Scientist: The target is toluene monooxygenase from Pseudomonadota, possibly one domain of it: MALFPIIGRFEGDFVPHLCPVDTDDTMPVIAEKVAVHSVARRVPPNPDAQGYEVLVDGEVIAEDRTLGELNLAPLYWVDVRWKRA

The starting binder is a nanobody, numbered sequentially along its chain: EVQLVESGGGLVQPGGSLRLSCTASGMIPFILSMGWYRQAPGNQRELAATIKSEGRLEYADSVKGRFTISRDKNTVYLQMNSLKPEDTAVYYCHLFYLDRELELLDYWGQGTQVTVSS

Folding the sequences together gives this model.
Amino acid sequence: MALFPIIGRFEGDFVPHLCPVDTDDTMPVIAEKVAVHSVARRVPPNPDAQGYEVLVDGEVIAEDRTLGELNLAPLYWVDVRWKRA
Amino acid sequence: EVQLVESGGGLVQPGGSLRLSCTASGMIPFILSMGWYRQAPGNQRELAATIKSEGRLEYADSVKGRFTISRDKNTVYLQMNSLKPEDTAVYYCHLFYLDRELELLDYWGQGTQVTVSS
């Protein structure tokens, strides 16, 4: 368990955010830490969505993976979007 | 202090090419992205192309296959081929970066007119 900085951006938000996260965080936890900066601000809420997806290098990351398992450099870009059906 | 120096705009016929450049200077500890946004009269400023710190490229759908963005250190280039009248706009260089205190900041260039007209 260690503090780790990422650059998070929610799909549809122009502004990325520096997000302190934890190396033990799973993808749903990462997604919520990114989404809080965007949803109901520059990105409208989506009440029909079934959650979020996390993407690194354009690829969706499995929900049970932790941030630490990805071996990212600090300040890496992490994209988040509404989960697609 | 940060400065963006843009060049390469102008007037060109449909089907022609232009190459824009933008150099960021000053104290810039960590570039997160550089790129170009464009604004036609009466429209909102919109993405044309960006390049992220890890090298991933983003293009507007309207320019894919015609525009190519690249970066060399603190300079970003936009090669614009097969230009159309609808590409007419002011093109603004844009920089996201982190300062020494890890504060996320951005800068806009002054803008470069690109006009595609017969």
């Amino acid at each position: 368990m260690a503090l780790f900085p990422i650059i998070g951006r929610f799909e549809g938000d122009f502004v990325p955010h520096l997000c302190p996260v934890d190396t033990d965080d799973t993808m749903p936890v990462i997604a919520e830490k990114v989404a809080v900066h965007s949803v109901a601000r520059r990105v409208p809420p989506n009440p029909d969505a079934q959650g979020y997806e996390v993407l690194v290098d354009g690829e969706v990351i499995a929900e049970d993976r932790t941030l630490g398992e990805l071996n990212l450099a600090p300040l890496y870009w992490v994209d988040v979007r509404w989960k697609r059906a | 202090e940060v400065q963006l120096v843009e060049s390469g705009g102008g007037l060109v016929q449909p089907g022609g090419s232009l190459r824009l450049s933008c150099t960021a200077s000053g104290m810039i500890p960590f570039i997160l992205s550089m790129g170009w946004y464009r604004q036609a009269p009466g429209n909102q400023r919109e993405l044309a192309a960006t390049i992220k710190s890890e090298g991933r490229l983003e293009y507007a759908d309207s320019v894919k296959g015609r525009f190519t963005i690249s970066r060399d250190k603190n300079t970003v280039y936009l090669q614009m081929n097969s230009l159309k009248p609808e590409d007419t706009a002011v093109y603004y260089c844009h920089l996201f970066y982190l300062d020494r205190e890890l504060e996320l900041l951005d800068y806009w260039g002054q803008g470069t007119q690109v006009t595609v007209s017969s």

All structures and binding outcomes here are predicted, and none is measured.

The binder's Phe96, in CDR3, rests against the target's Phe14 and Pro16. Might changing phenylalanine 96 to leucine be expected to weaken binding?

Colleague: Yes, far poorer binding is expected, with no reliable bound arrangement. Leucine probably cannot replace the flat ring against those two loop residues. The starting design remains the current lead.

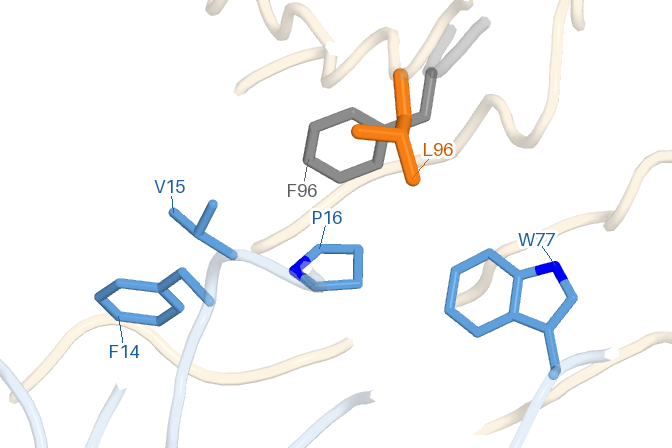
Phenylalanine 96 to leucine, with the old side chain gray, the new one orange, and target Phe14, Val15, Pro16 and Trp77 blue. Here and below, any dashes link polar atoms that lie close in one sampled model; the discussion ignores those that don't recur across predictions.

Scientist: The binder's Leu98 touches the target's Leu75. What's leucine 98 to glycine likely to do to binding?

Colleague: Likely diminish it greatly, and the binder's placement becomes uncertain. Glycine removes the hydrophobic side chain and may also loosen CDR3.

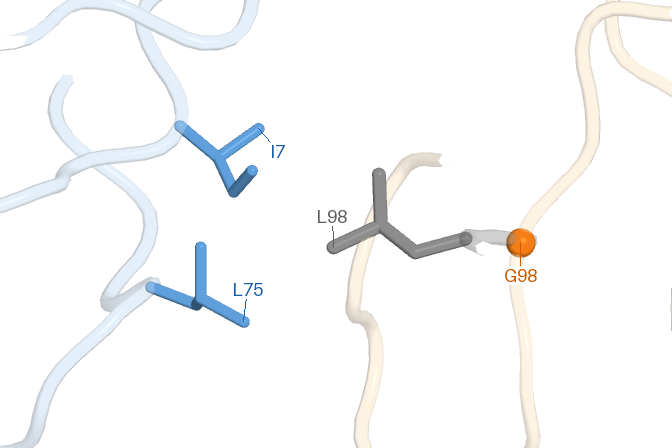
Leucine 98 to glycine, with target Ile7 and Leu75.

Scientist: At that same contact with target Leu75, does leucine 98 to tryptophan improve complementarity?

Colleague: No, predicted binding worsens sharply, and no convincing complex emerges. With both glycine and tryptophan faring badly, this spot seems to suit a medium-sized hydrophobic group.

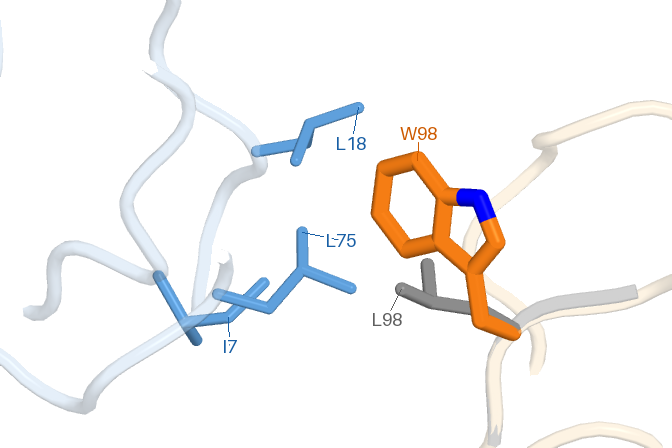
Leucine 98 to tryptophan, overlaid on the earlier pose with target Ile7, Leu18 and Leu75.

Scientist: Back at the binder's ring against target Phe14 and Pro16, does the phenylalanine 96 to glycine candidate lose affinity?

Colleague: Yes, a large loss is predicted, with no dependable docking. Removing the side chain presumably leaves a gap against that target loop.

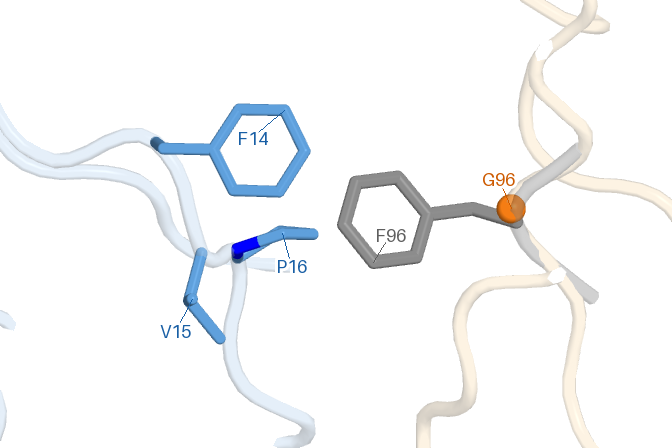
Phenylalanine 96 to glycine, overlaid on the earlier pose with target Phe14, Val15 and Pro16.

Scientist: The binder's Glu54, in CDR2, lies against target Tyr76 and Trp77, near the similarly charged Asp57. Might glutamate 54 to leucine be expected to weaken binding?

Colleague: Yes, much poorer binding is expected, and the complex is poorly defined. Leucine removes the charge repulsion, so the loss suggests that this position needs a polar group.

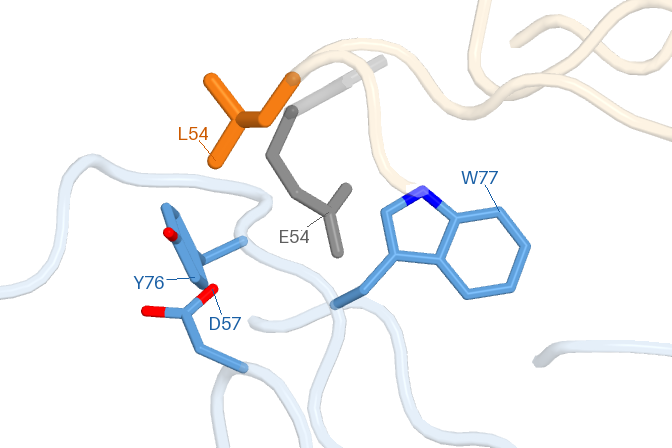
Glutamate 54 to leucine, overlaid on the earlier pose with target Asp57, Tyr76 and Trp77.

Scientist: In CDR1, the binder's Leu32 contacts target Ile7 and Trp77, and its backbone hydrogen-bonds to that tryptophan. What's leucine 32 to glutamine likely to do to binding?

Colleague: Likely diminish it severely. No clear binding mode is found, perhaps because a polar amide is costly to bury against those hydrophobic strand residues.

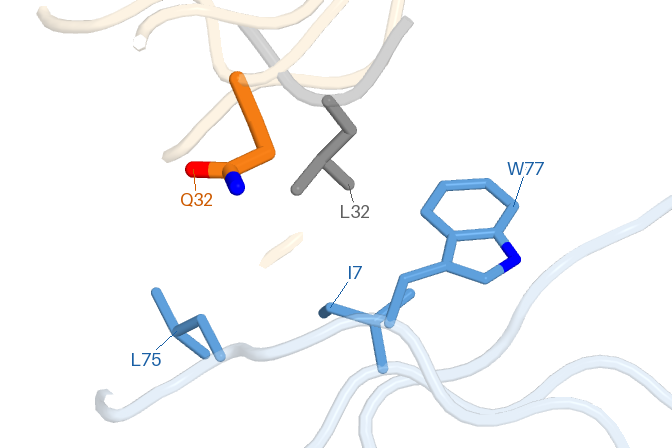
Leucine 32 to glutamine, with target Ile7, Leu75 and Trp77.

Scientist: The binder's His94 sits against the target's Phe14. Does histidine 94 to glutamine improve the fit?

Colleague: No, modelled binding is far worse, with no trustworthy pose. Glutamine can mimic some of histidine's hydrogen bonding, so the ring may be what matters here.

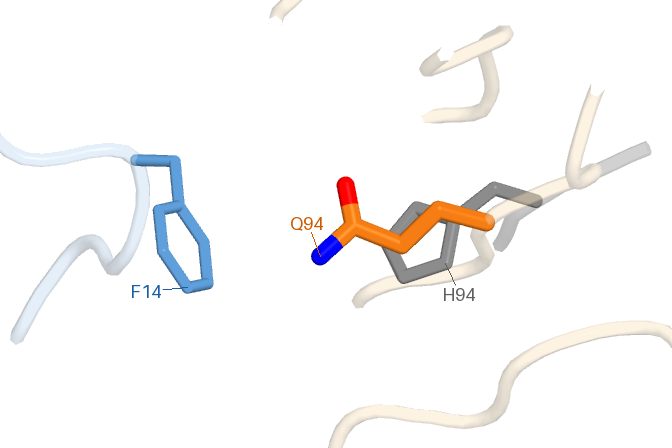
Histidine 94 to glutamine, with target Phe14.

Scientist: Does the candidate with phenylalanine 96 to tyrosine, again facing target Phe14 and Pro16, lose affinity?

Colleague: Yes, predicted affinity falls steeply, and the docking is unresolved. Tyrosine keeps the ring, which suggests that its added hydroxyl lacks either room or a hydrogen-bonding partner.

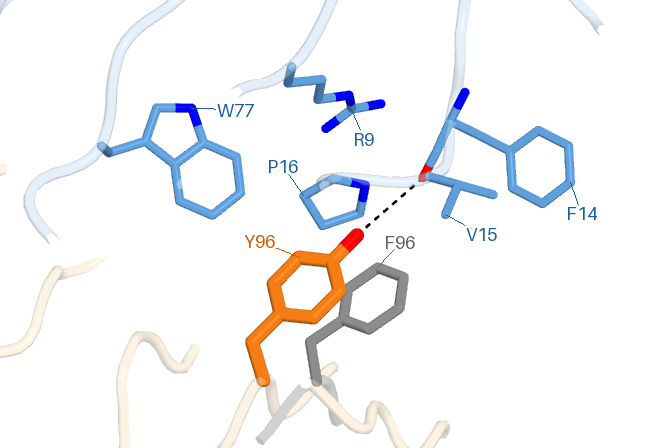
Phenylalanine 96 to tyrosine, with target Arg9, Phe14, Val15, Pro16 and Trp77.

Scientist: The binder's Leu104, in CDR3, leans on target Pro16. Might the leucine 104 to histidine candidate be expected to bind more poorly?

Colleague: Yes, far poorer binding is expected, without a settled orientation. A flat, polar ring is probably a poor replacement for leucine in this nonpolar contact.

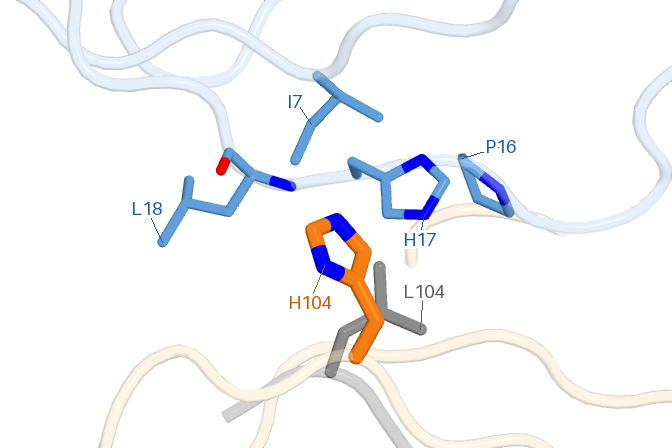
Leucine 104 to histidine, overlaid on the earlier pose with target Ile7, Pro16, His17 and Leu18.

Scientist: The binder's Phe30, in CDR1, meets target Leu75. What's phenylalanine 30 to leucine likely to do to binding?

Colleague: Likely diminish it, though less drastically than the preceding substitutions. The pose is again uncertain. Leucine may preserve some hydrophobic character while lacking the ring's reach.

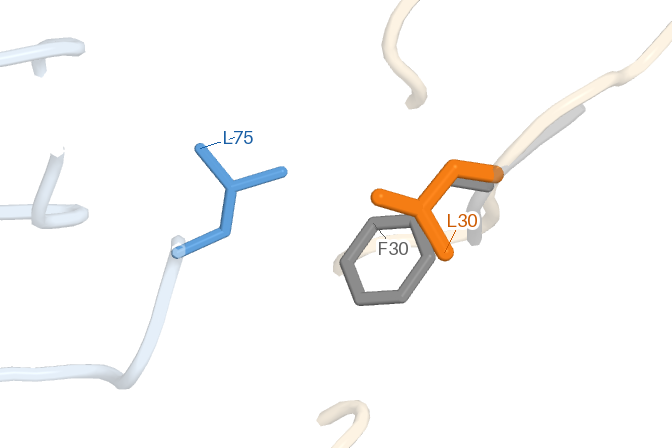
Phenylalanine 30 to leucine, with target Leu75.

Scientist: The binder's Lys52 touches target Trp77 and forms a salt bridge with Asp79, close to the positive Arg9. The binder's Phe96 covers target Phe14 and Pro16. Do lysine 52 to glutamate and phenylalanine 96 to tryptophan together improve complementarity?

Colleague: No, computed binding worsens greatly, leaving no credible complex. Glutamate could repel target Asp79, and tryptophan could be too bulky, but their effects cannot be separated.

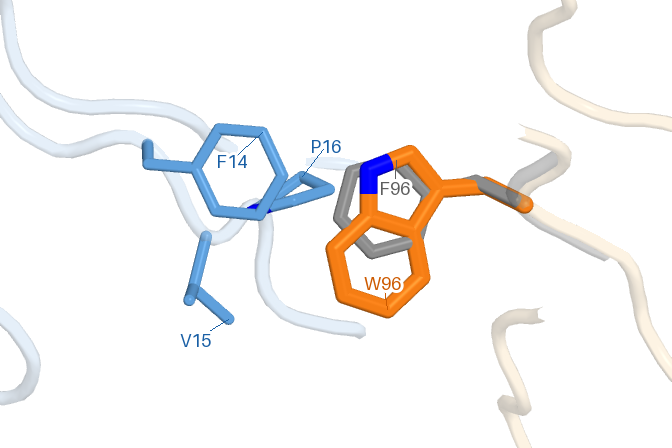
Phenylalanine 96 to tryptophan, overlaid on the earlier pose with target Phe14, Val15 and Pro16.

Scientist: Returning to the binder's contact with target Ile7 and Trp77, does the leucine 32 to arginine candidate lose affinity?

Colleague: Yes, a heavy loss is predicted, and the binder cannot be placed reliably. As with glutamine, the likely problem is a polar group on a hydrophobic patch, now with added charge and length.

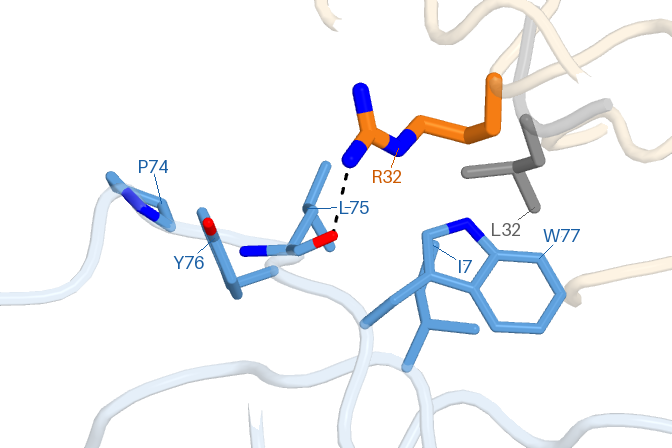
Leucine 32 to arginine, with target Ile7, Pro74, Leu75, Tyr76 and Trp77.

Scientist: The binder's Glu58 forms a salt bridge with target Arg9, while its Leu102 only grazes target Leu18. Might glutamate 58 to leucine with leucine 102 to valine be expected to weaken binding?

Colleague: Yes, much weaker binding is expected, with no well-defined interface. Losing the salt bridge is the more obvious suspect, although neither substitution is tested alone.

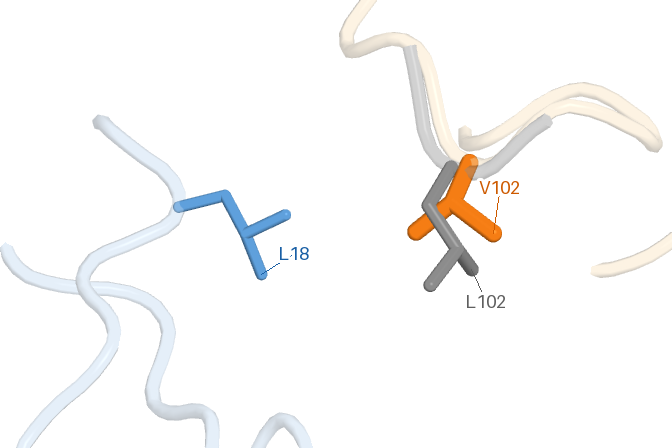
Leucine 102 to valine, overlaid on the earlier pose with target Leu18.

Scientist: What's phenylalanine 96 to isoleucine likely to do to binding, given the ring's contact with target Phe14 and Pro16?

Colleague: Likely diminish it greatly, with the bound geometry left in doubt. As with leucine, hydrophobicity alone seems insufficient here. The current lead is still the starting design.

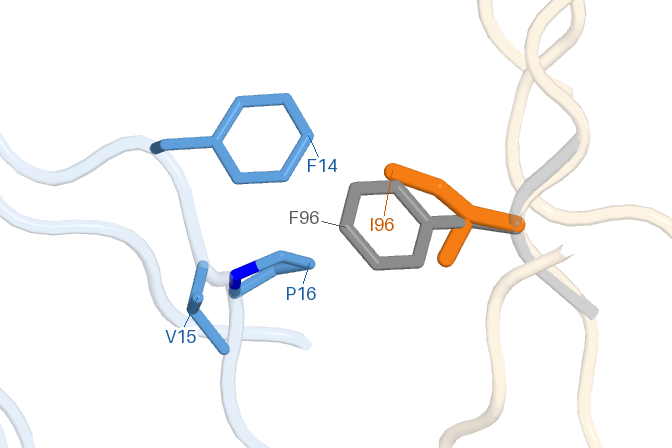
Phenylalanine 96 to isoleucine, overlaid on the earlier pose with target Phe14, Val15 and Pro16.

Scientist: Where the binder's Leu104 touches target Pro16, does leucine 104 to isoleucine improve complementarity?

Colleague: Yes, predicted binding improves, and this candidate becomes the current lead. Ile104 keeps the contact with target Pro16 and adds His17 and Leu18. Isoleucine is the same size as leucine but branches nearer the backbone, which probably fits this stretch of strand better.

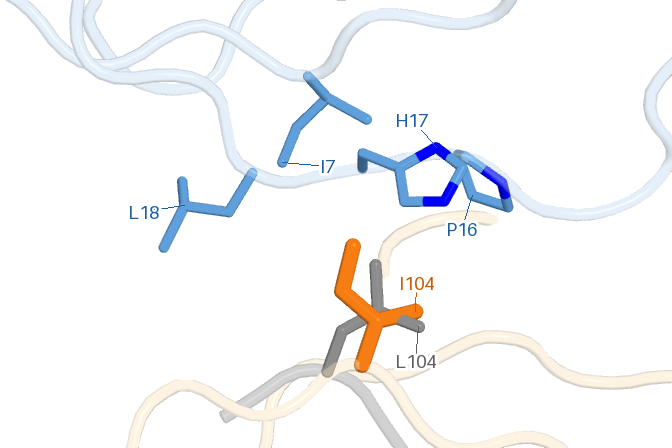
Leucine 104 to isoleucine, with target Ile7, Pro16, His17 and Leu18.

Scientist: In this lead, Leu32 touches target Ile7 and hydrogen-bonds through its backbone to target Trp77, while His94 meets target Phe14. Does the candidate with leucine 32 to glutamate and histidine 94 to asparagine lose affinity?

Colleague: Yes, computed affinity drops far below the current lead's, and no persuasive pose remains. Burying a charge or losing the ring could each be responsible. Neither substitution is kept.

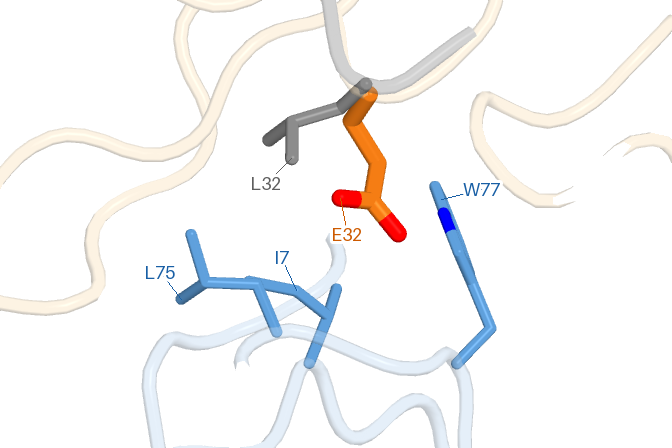
Leucine 32 to glutamate, overlaid on the earlier pose with target Ile7, Leu75 and Trp77.

Scientist: The binder's Lys52 still pairs with target Asp79, touches Trp77 and sits near Arg9. Might lysine 52 to leucine be expected to weaken binding?

Colleague: No, it is predicted to bind better, and it joins Ile104 in the current lead. Leu52 gives up the salt bridge but stays against target Trp77. Nonpolar packing and relief of lysine's repulsion with target Arg9 may outweigh that loss. However, the binder's Arg56 now approaches that same arginine, so charge relief is at best a partial explanation.

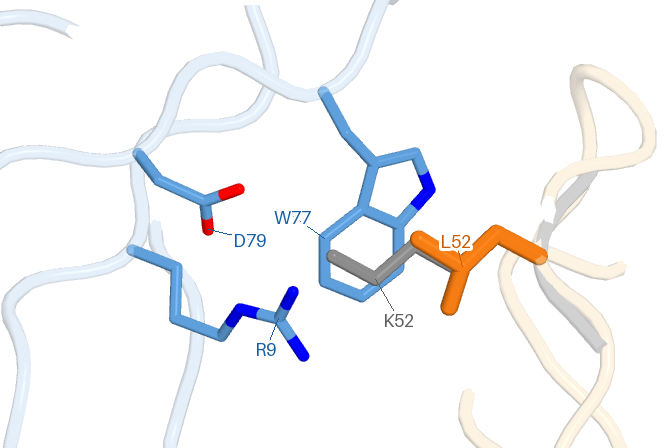
Lysine 52 to leucine, with target Arg9, Trp77 and Asp79.

Scientist: The binder's Ile104 lies along target Pro16, His17 and Leu18. What's isoleucine 104 to glutamate likely to do to binding?

Colleague: Likely diminish it greatly, so isoleucine stays. Glu104 hydrogen-bonds to target His17 and the Leu18 backbone and still touches Leu18, but leaves Pro16. Elsewhere, the binder gains contacts with target Arg9, Phe14 and Val15, while target Trp77 loses its hydrogen bonds to binder Leu32 and Ser53 and its packing with Ser33. The binder seems to shift, gaining local hydrogen bonds at the expense of its hold on that tryptophan.

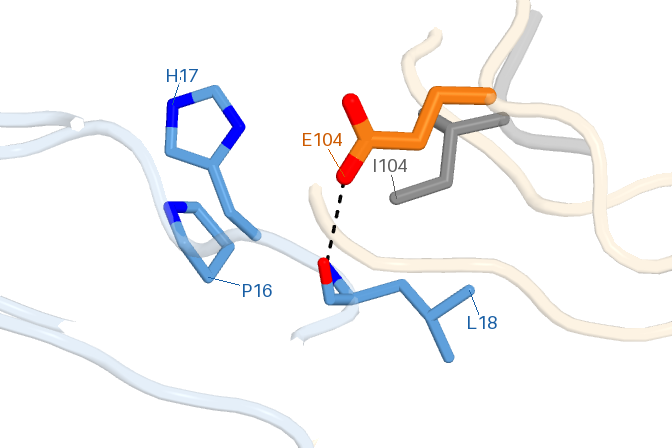
Isoleucine 104 to glutamate, with the old binder overlaid on the new pose beside target Pro16, His17 and Leu18.

Scientist: The binder's Glu54 remains against target Tyr76 and Trp77, near Asp57, and its Leu57 makes no consistent target contact. Do glutamate 54 to glutamine and leucine 57 to threonine improve complementarity?

Colleague: Yes, modelled binding improves, and both enter the current lead. Gln54 keeps the packing and hydrogen-bonds to target Asp57 and the Trp77 backbone. A neutral amide plausibly turns a repulsion into an attraction, which leucine could not do. The substitutions come together, though, so binder Thr57 may also contribute.

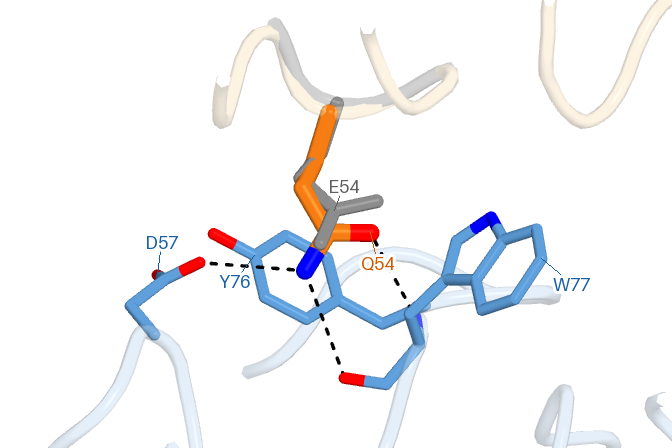
Glutamate 54 to glutamine, with target Asp57, Tyr76 and Trp77.

Scientist: Which design is best overall?

Colleague: The one combining leucine 104 to isoleucine, lysine 52 to leucine, glutamate 54 to glutamine and leucine 57 to threonine. It is predicted to bind far better than the start, with a confidently modelled interface.

Its sequence is: EVQLVESGGGLVQPGGSLRLSCTASGMIPFILSMGWYRQAPGNQRELAATILSQGRTEYADSVKGRFTISRDKNTVYLQMNSLKPEDTAVYYCHLFYLDRELEILDYWGQGTQVTVSS

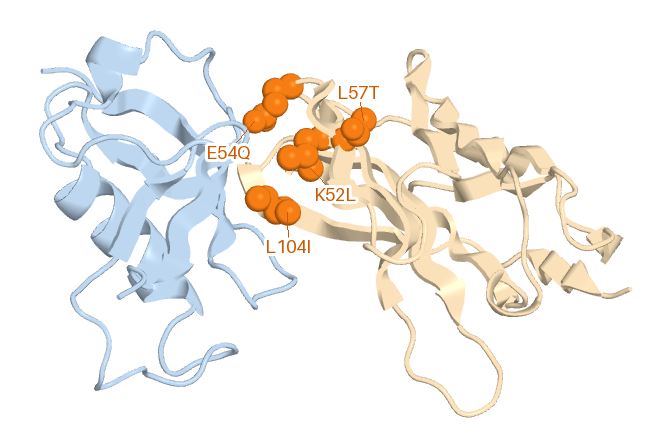
The whole final complex, with the target pale blue, the binder pale orange, and side chains that differ from the start as orange spheres.

Scientist: What does this target want from a binder?

Colleague: The predictions favor closely fitted packing around two of the target's aromatic residues. Its Phe14 is met by the binder's His94 and Phe96, along with framework Tyr37 and Trp108. Phenylalanine is preferred at 96 even over tyrosine, and histidine at 94 over glutamine. Nearby, binder position 104 favors isoleucine against target Pro16, His17 and Leu18.

The target's Trp77 is held by the binder's Leu32, Ser33, Leu52, Ser53 and Gln54. Here the predictions favor leucine at 32 and 52, intact hydrogen bonds to the tryptophan, and probably a neutral amide at 54 facing target Asp57. They also favor keeping binder Phe30 and Leu98 against target Leu75 and, less certainly, the salt bridge from binder Glu58 to target Arg9.

In the binder, they argue against polar or charged side chains at 32 and 104, leucine at 54, and large size changes at 98. A salt bridge or an extra hydrogen bond does not guarantee better predicted binding, and seems useful only when the surrounding shape and charge suit it.